Researcher: A glutamine stands out among the largely hydrophobic strands on one face of our target, 2-C-methyl-D-erythritol 2,4-cyclodiphosphate synthase. The binder is a small helical protein.

The target sequence: MSLRIGHGLDAHRLALGRPLMLGGVPIPSDQGLAGHSDGDAAAHALADACLGAAGLGTMGDHFPSGDERWRGVSGREFLELVAARLAAAGARVLSAQVVLVCAQPRLGPFFASMGETMSEALGAPHGTVVVGATSGDGLGAAGRGEGILASAVALLEIG

The starting binder: SSLEEFEKAGFKDPPIQRIILRAIALAKQHGVSADEFIRQIRNEFGDKLTEEELRAIREFYERS

Folding the sequences together gives this model.
């Protein structure tokens, strides 16, 4: 048995007229995240944290953006695929924290549903993934409301 | 890479300090020893931390 810590970062720009998906949850907003997928920065950061902790590389190593197989795959679906890769490596997620830097909208009402959605996607018990946010205090692109940054830390058990 | 895209978009990385505090909370919750925690922090963050910083992190871990 060994305990492993991993960290992931992801960011996407906001664009008018796109749906906002974070942590597998649709968030009411006039802007959503840009990208080839649903742009779910929270799910992507968590996926990278888990893969990194397991020594399996990054999301990009497993799901290259140029590969048609992954076009349209949601953040939730990517976490389910990552969970299968973790299980195949004998790893499981013990605990994780995801923090979003998001000036608008306010995300507090959605923290619980995001955490539970991502925990479920990983095949983990209730409360495994905890979500929080900060406004960024006007600093940087995320603090100015131009995009959303996600940072995740995960603790895994391997063996 | 995601880091290069962050820099082009003007995003700032979260400070390493905040990341480490989150890692401490998770590790303490699961009873990870200070020795094991510091070994994992060295693995994850490599040369981004000085030995002085690692000592401060260990001291914080032991008293928290």
């Amino acid at each position: 048995m060994s305990l492993r810590i991993g960290h992931g970062l992801d960011a996407h720009r906001l664009a008018l007229g796109r749906p906002l998906m974070l942590g597998g949850v649709p968030i009411p907003s006039d802007q959503g995240l840009a990208g080839h997928s649903d742009g779910d920065a929270a799910a992507h950061a968590l996926a990278d944290a888990c893969l990194g902790a397991a020594g399996l590389g990054t999301m990009g190593d497993h799901f290259p953006s140029g590969d048609e197989r992954w076009r349209g795959v949601s953040g939730r679906e990517f976490l389910e695929l990552v969970a299968a890769r973790l299980a195949a490596a004998g790893a499981r997620v013990l605990s994780a924290q995801v923090v979003l830097v998001c000036a608008q909208p306010r995300l507090g009402p959605f923290f619980a549903s995001m955490g539970e959605t991502m925990s479920e996607a990983l095949g983990a018990p209730h409360g495994t993934v905890v979500v929080g946010a900060t406004s960024g205090d006007g600093l940087g692109a995320a603090g100015r409301g131009e995009g959303i940054l996600a940072s995740a830390v995960a603790l895994l058990e391997i063996g | 890479s995601s880091l290069e895209e962050f820099e082009k978009a003007g995003f700032k990385d979260p400070p390493i300090q905040r990341i480490i505090l989150r890692a401490i909370a998770l590790a303490k919750q699961h009873g990870v020893s200070a020795d094991e925690f510091i070994r994992q922090i060295r693995n994850e963050f490599g040369d981004k931390l000085t030995e002085e910083e690692l000592r401060a992190i260990r001291e914080f871990y032991e008293r928290s």

Modeller: All structures and outcomes here are computational predictions, with no assay behind them. The starting binder has no reliable placement on the target. Each design is compared with the reference, the best one up to that point.

Researcher: What does p.Arg22Gln do in the binder's second helix?

Modeller: The modelled interface improves, and this becomes the reference. The binder now has a defined position, with Gln22 hydrogen bonding to the target's Gln97 and Ser151, backbone included, and resting against Val99 and Val153. A neutral amide both donates and accepts hydrogen bonds, which probably suits this uncharged patch better than a long, charged arginine.

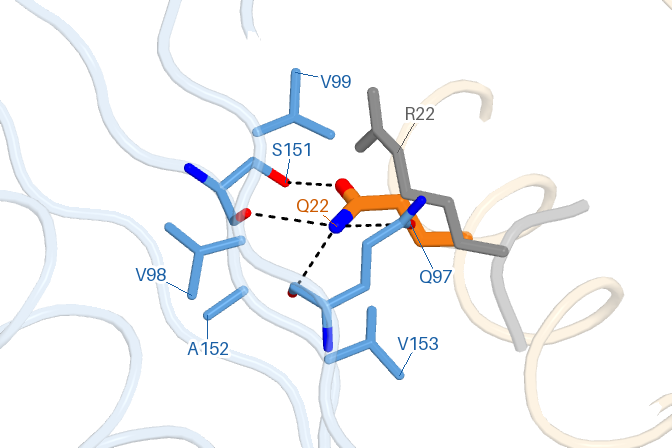
p.Arg22Gln near Gln97 and Ser151, with the old side chain gray, the new one orange and target residues blue. These views use one predicted model apiece and draw its polar contacts as dashes; the text counts only contacts that most of the models share.

Researcher: And p.Pro15Ala with p.Gln29Met, in the same helix?

Modeller: The modelled interface holds steady, so neither is kept. Pro15 lies against the target's Leu9, which the smaller alanine only grazes. Gln29 brushes the target's Ser95, while methionine finds no lasting partner. Neither change adds packing.

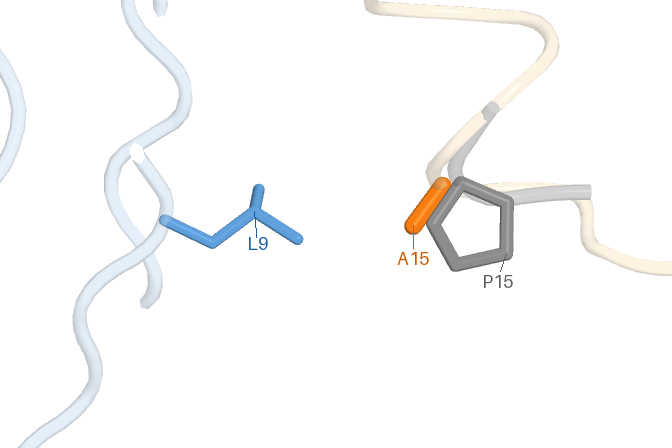
p.Pro15Ala beside the target's Leu9.

Researcher: What about p.Phe45Thr in the third helix?

Modeller: With that change the modelled interface deteriorates, and the reference stays. Phe45 leans on the target's His7, whereas the threonine design cannot be placed reliably. A small polar side chain probably cannot replace the ring's broad surface.

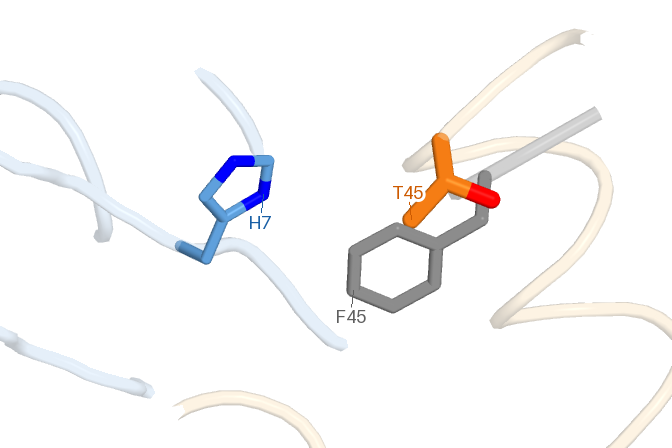
p.Phe45Thr beside the target's His7.

Researcher: How does p.Gln40Leu fare, also in the third helix?

Modeller: The modelled interface improves greatly, giving a new reference. Gln40 touches the target's Ile5 and hydrogen bonds to the backbone of Leu3. Leucine gives up that bond but nestles against Leu3, Arg4 and Ile5, suggesting that nonpolar packing is worth more here. Elsewhere, the binder's His30 gains a hydrogen bond to the target's Ser95.

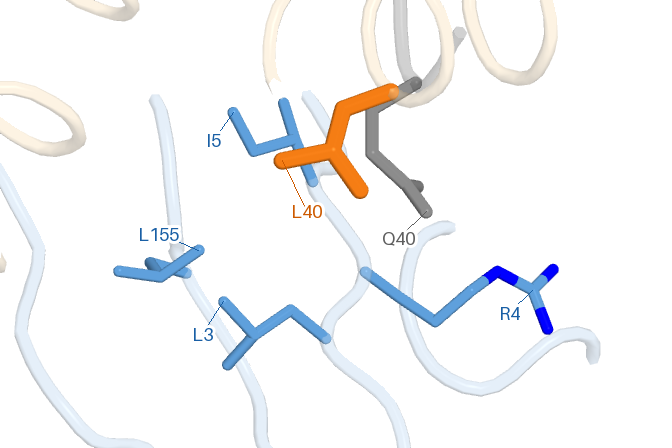
p.Gln40Leu with the target's Leu3, Arg4 and Ile5.

Researcher: What happens with p.His30Phe, in the second helix?

Modeller: The modelled interface deteriorates sharply, so histidine stays. Both rings lie against the target's Leu94, Ser95 and Leu155, but phenylalanine cannot hydrogen bond to Ser95. The binder's Gln29 picks up a bond to that serine, while its Phe37 leaves the target's Ile5. Histidine's combination of packing and polarity appears hard to replace.

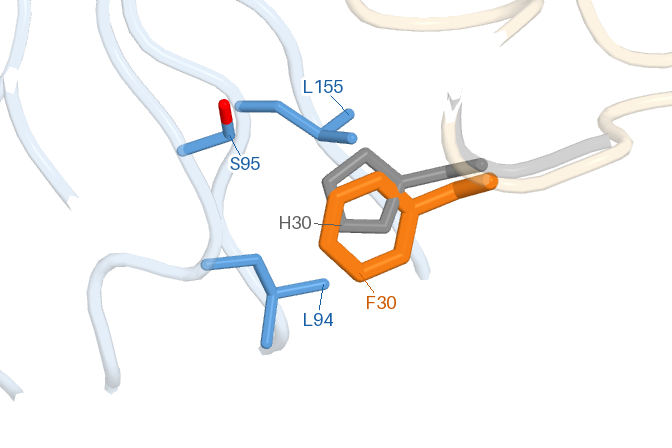
p.His30Phe with the target's Leu94, Ser95 and Leu155.

Researcher: And p.Lys12Arg, in the loop before that helix?

Modeller: The modelled interface is essentially unchanged, and the reference stands. One positive side chain replaces another, and neither has a stable contact with the target.

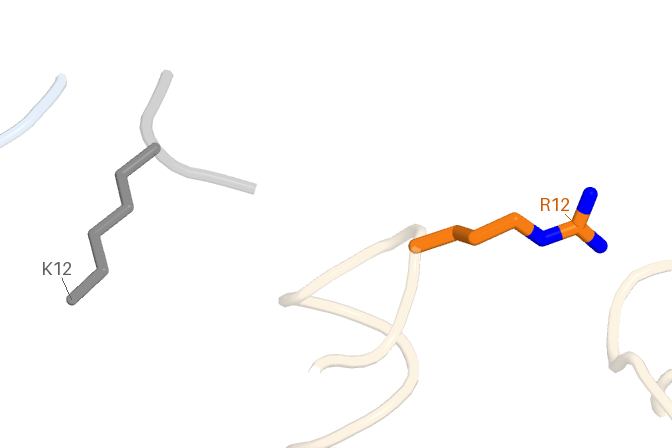
p.Lys12Arg, with the old binder laid onto the new pose and no target residue close enough to draw.

Researcher: What comes of p.Leu40Thr?

Modeller: A large deterioration of the modelled interface, so leucine is retained. Threonine touches the target's Ile5 and hydrogen bonds to its backbone, but loses leucine's packing on Leu3 and Arg4. The binder's Arg39 also comes near the target's Arg4, a potentially repulsive pairing, and the bond from His30 to Ser95 disappears. Again, a backbone bond seems a poor trade for nonpolar coverage.

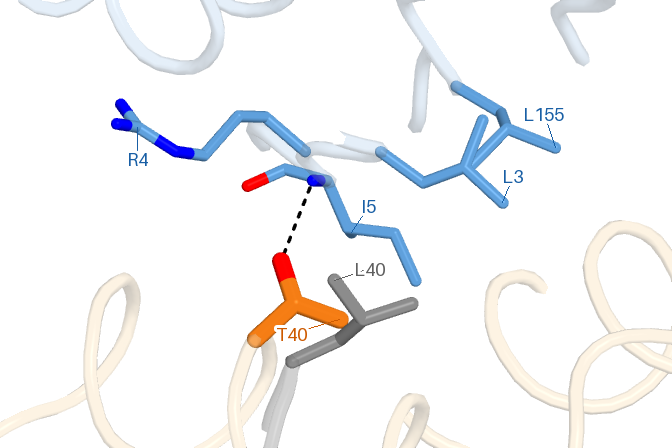
p.Leu40Thr with the target's Leu3, Arg4 and Ile5.

Researcher: And p.Leu40Ile?

Modeller: The modelled interface deteriorates greatly here too, and the change is dropped. Isoleucine keeps the target's Leu3 and Ile5 but misses Arg4, and the binder's Phe37 comes off Ile5. It matches leucine in size and hydrophobicity but branches nearer the backbone, so shape probably matters.

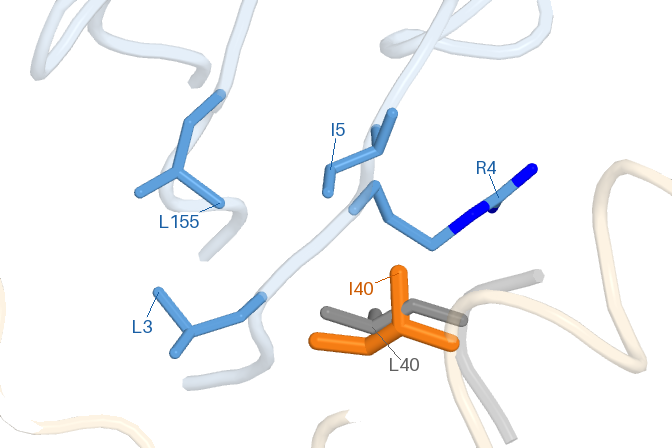
p.Leu40Ile with the target's Leu3, Arg4 and Ile5.

Researcher: What does p.Gly10Ile do in the binder's first loop?

Modeller: It leaves the modelled interface about level and is not adopted. Glycine just skims the target's Ala141, and isoleucine makes no lasting contact, so its added surface apparently goes unused.

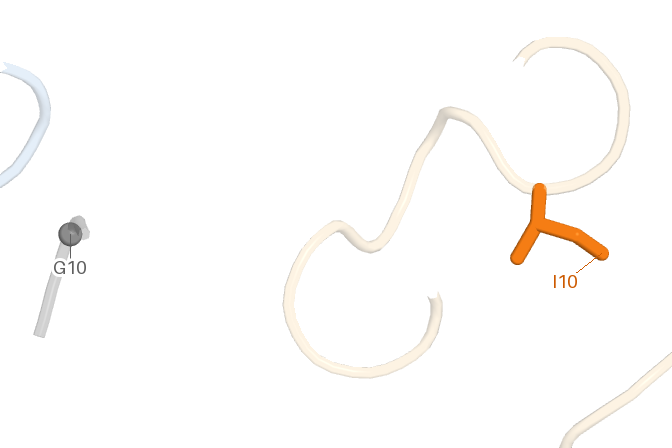
p.Gly10Ile, with the old binder laid onto the new pose and no target residue close enough to draw.

Researcher: How about p.Phe11Trp in that loop, together with p.Ala23Arg in the second helix?

Modeller: The modelled interface deteriorates severely, and both are discarded. In the reference, Phe11 sits against the target's Ala11, Ala141, Ala142 and Gly147, while Ala23 lightly touches Ile5 and Val153. With the larger side chains, the binder has no dependable placement. Crowding at either spot is plausible, as is a charge forced against nonpolar residues, but the two changes cannot be judged separately.

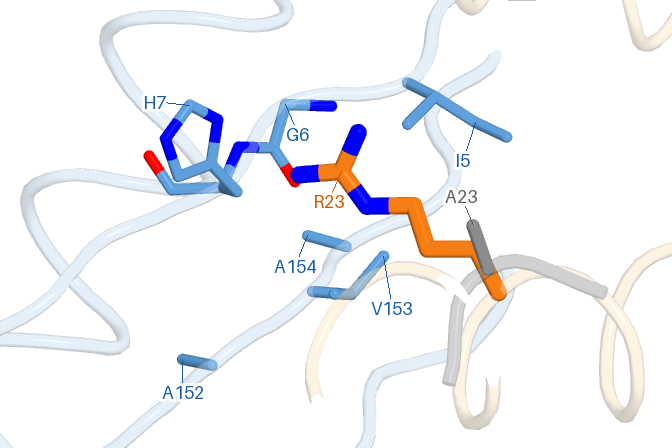
p.Ala23Arg near the target's Ile5 and Val153, with the variant laid onto the earlier design's pose.

Researcher: What about p.Pro15Ile with p.Arg18Phe, early in the second helix?

Modeller: Together they improve the modelled interface, and this design becomes the reference. Pro15, which by this stage has no steady contact, gives way to an isoleucine lying on the target's Leu9. Arg18 only skims Val99, Val101 and Thr134, whereas phenylalanine settles on Val99 and Ser151. The binder's Leu26 also gains contact with the target's Gln97. Better nonpolar coverage is the likely reason, though neither change can take the credit alone.

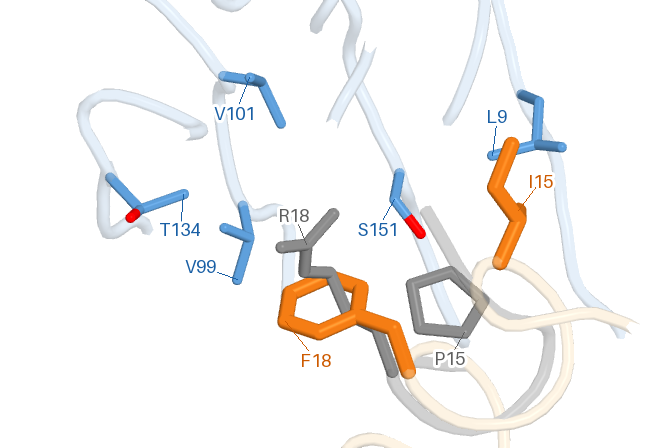
p.Arg18Phe and p.Pro15Ile with the target's Leu9, Val99 and Ser151.

Researcher: And p.Glu44His, in the third helix?

Modeller: The modelled interface deteriorates, so glutamate remains. Both residues lie along the target's Ile5, Gly6 and His7 and hydrogen bond to His7, but only glutamate also bonds to its backbone. The binder's Ile15 and Ile19 lose the target's Leu9, and Phe45 loses His7. The carboxylate may anchor this whole side of the interface.

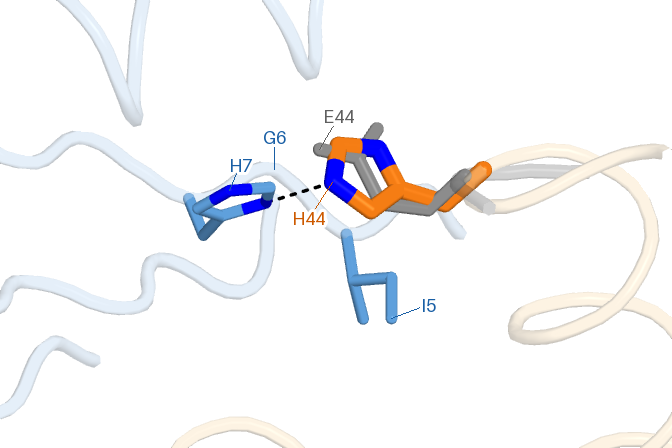
p.Glu44His with the target's Ile5, Gly6 and His7.

Researcher: What is the effect of p.Leu40Phe?

Modeller: It makes the modelled interface deteriorate and is not kept. The ring lies on the target's Ile5, Gly6 and His7, abandoning Leu3 and Arg4. The binder's Ala23 gains packing on Val153, but Gln22 and Leu26 lose theirs on Gln97, and Leu26 also leaves Ala96. The extra bulk seems to shift the binder. Of the residues tried here, only leucine spans Leu3, Arg4 and Ile5.

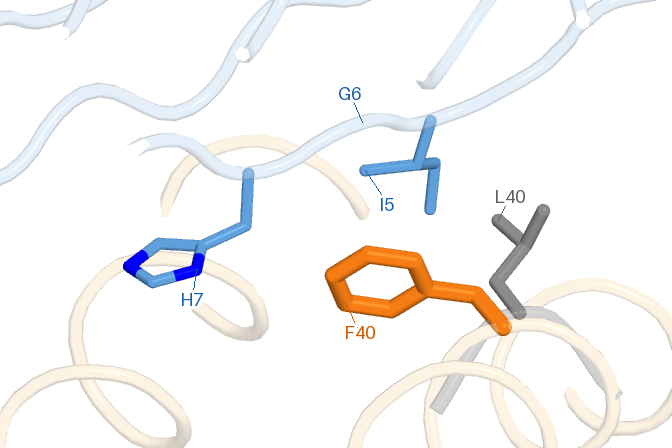
p.Leu40Phe with the target's Ile5, Gly6 and His7, the old binder laid onto the new pose.

Researcher: And p.Leu26Ile, in the second helix?

Modeller: The modelled interface comes out much the same, leaving the reference in place. Isoleucine keeps the target's Ala96, Gln97 and Val153, and trades Ser95 and Ala154 for Leu155. This patch apparently accepts either shape.

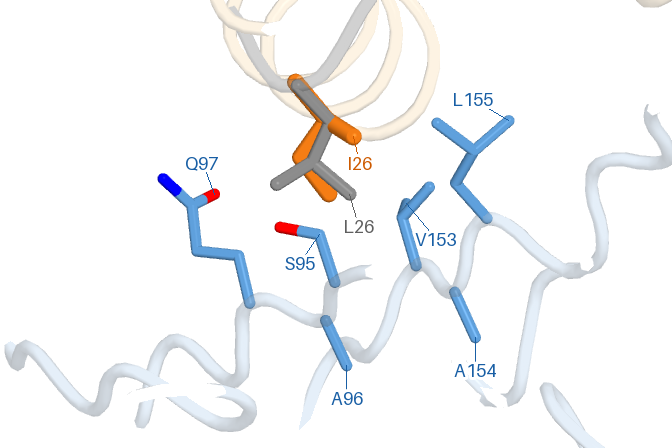
p.Leu26Ile with the target's Ala96, Gln97, Val153 and Leu155.

Researcher: What about p.Ala27Thr next door, with p.Thr50Ser in a later loop?

Modeller: For that pair the modelled interface deteriorates, and neither carries forward. Ala27 has no lasting contact, threonine there just grazes the target's Ile5 and Leu155, and position 50 has no steady partner either way. The binder's Leu26 exchanges Gln97 for Leu155, but the isoleucine design also reaches Leu155 at no cost. Losing Gln97 may matter, though the contacts do not settle which change is responsible.

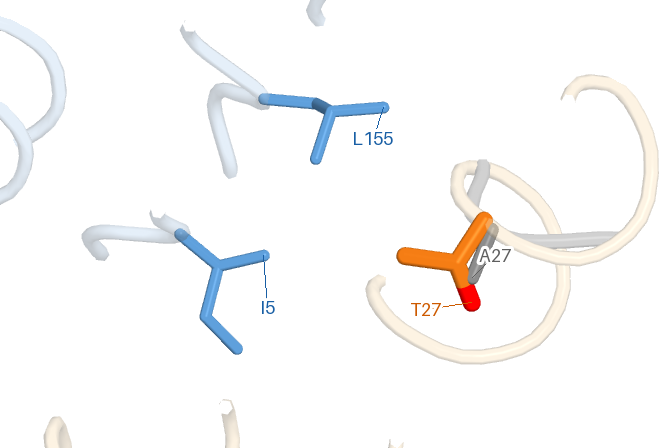
p.Ala27Thr near the target's Ile5 and Leu155.

Researcher: How does p.Glu7Lys fare in the first helix?

Modeller: The modelled interface shows no real change, so the reference stays. Despite the charge reversal, neither side chain engages the target. The binder's Phe18 gains contact with the target's Thr134, without evident benefit.

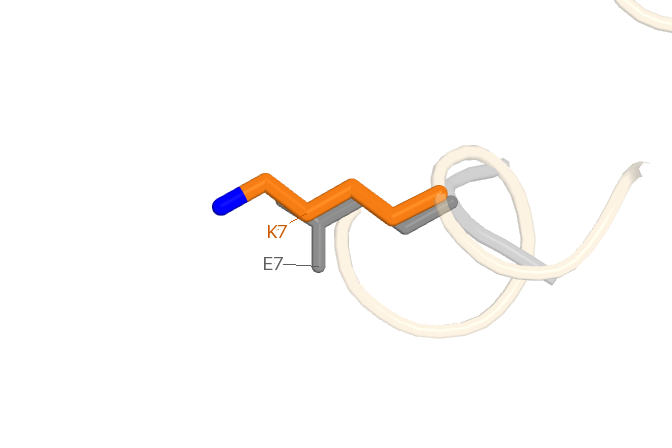
p.Glu7Lys, with no target residue close enough to draw.

Researcher: And p.Phe37Ile with p.Asn43Pro, both in the third helix?

Modeller: The modelled interface deteriorates greatly, and both are dropped. Phe37 rests on the target's Ile5 and Asn43 brushes Arg4, but neither replacement holds a contact. The binder's Leu40 loses Arg4, and Gln22 and Leu26 lose packing on Gln97, although Leu26 gains Leu155. Removing the ring could be responsible, as could proline distorting the helix.

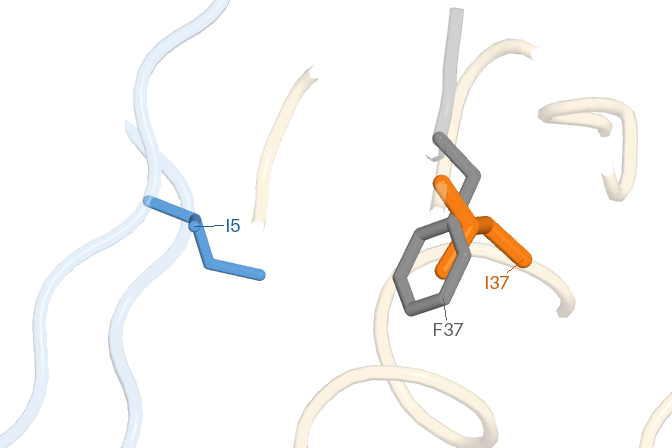
p.Phe37Ile beside the target's Ile5.

Researcher: Which design is best overall?

Modeller: The one carrying p.Pro15Ile, p.Arg18Phe, p.Arg22Gln and p.Gln40Leu. Its modelled interface is confidently placed and greatly improved over the start.

Its sequence: SSLEEFEKAGFKDPIIQFIILQAIALAKQHGVSADEFIRLIRNEFGDKLTEEELRAIREFYERS

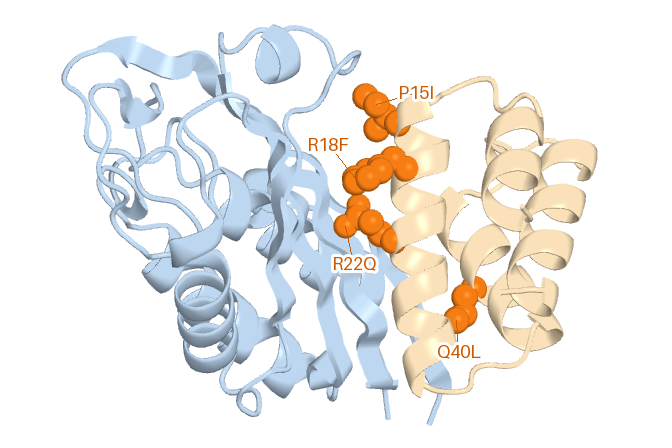
The whole final complex, with the target pale blue, the binder pale orange and side chains that differ from the start as orange spheres.

Researcher: So what does this target want from a binder?

Modeller: The predictions favor two helices covering its strands with nonpolar side chains and well-placed hydrogen bonds. On the binder's second helix, that means a neutral amide at 22 for the target's Gln97 and Ser151, and histidine at 30 for Ser95. Around them, Ile15 and Ile19 cover the target's Leu9, Phe18 covers Val99, and leucine or isoleucine at 26 covers Val153.

On the third helix, they favor leucine specifically at 40, across the target's Leu3, Arg4 and Ile5, and glutamate at 44, bonding to His7 and its backbone. Phenylalanines at 37 and 45 rest on Ile5 and His7, though only the second is tested alone.

The predictions argue against polar, beta-branched or aromatic residues at 40, and against giving up the hydrogen bonds at 30 and 44. With less certainty, since the changes come in pairs, they also discourage extra bulk at 11 and 23 and proline within the third helix. Changes at 7, 10 and 12, which have little or no contact with the target, offer no predicted gain.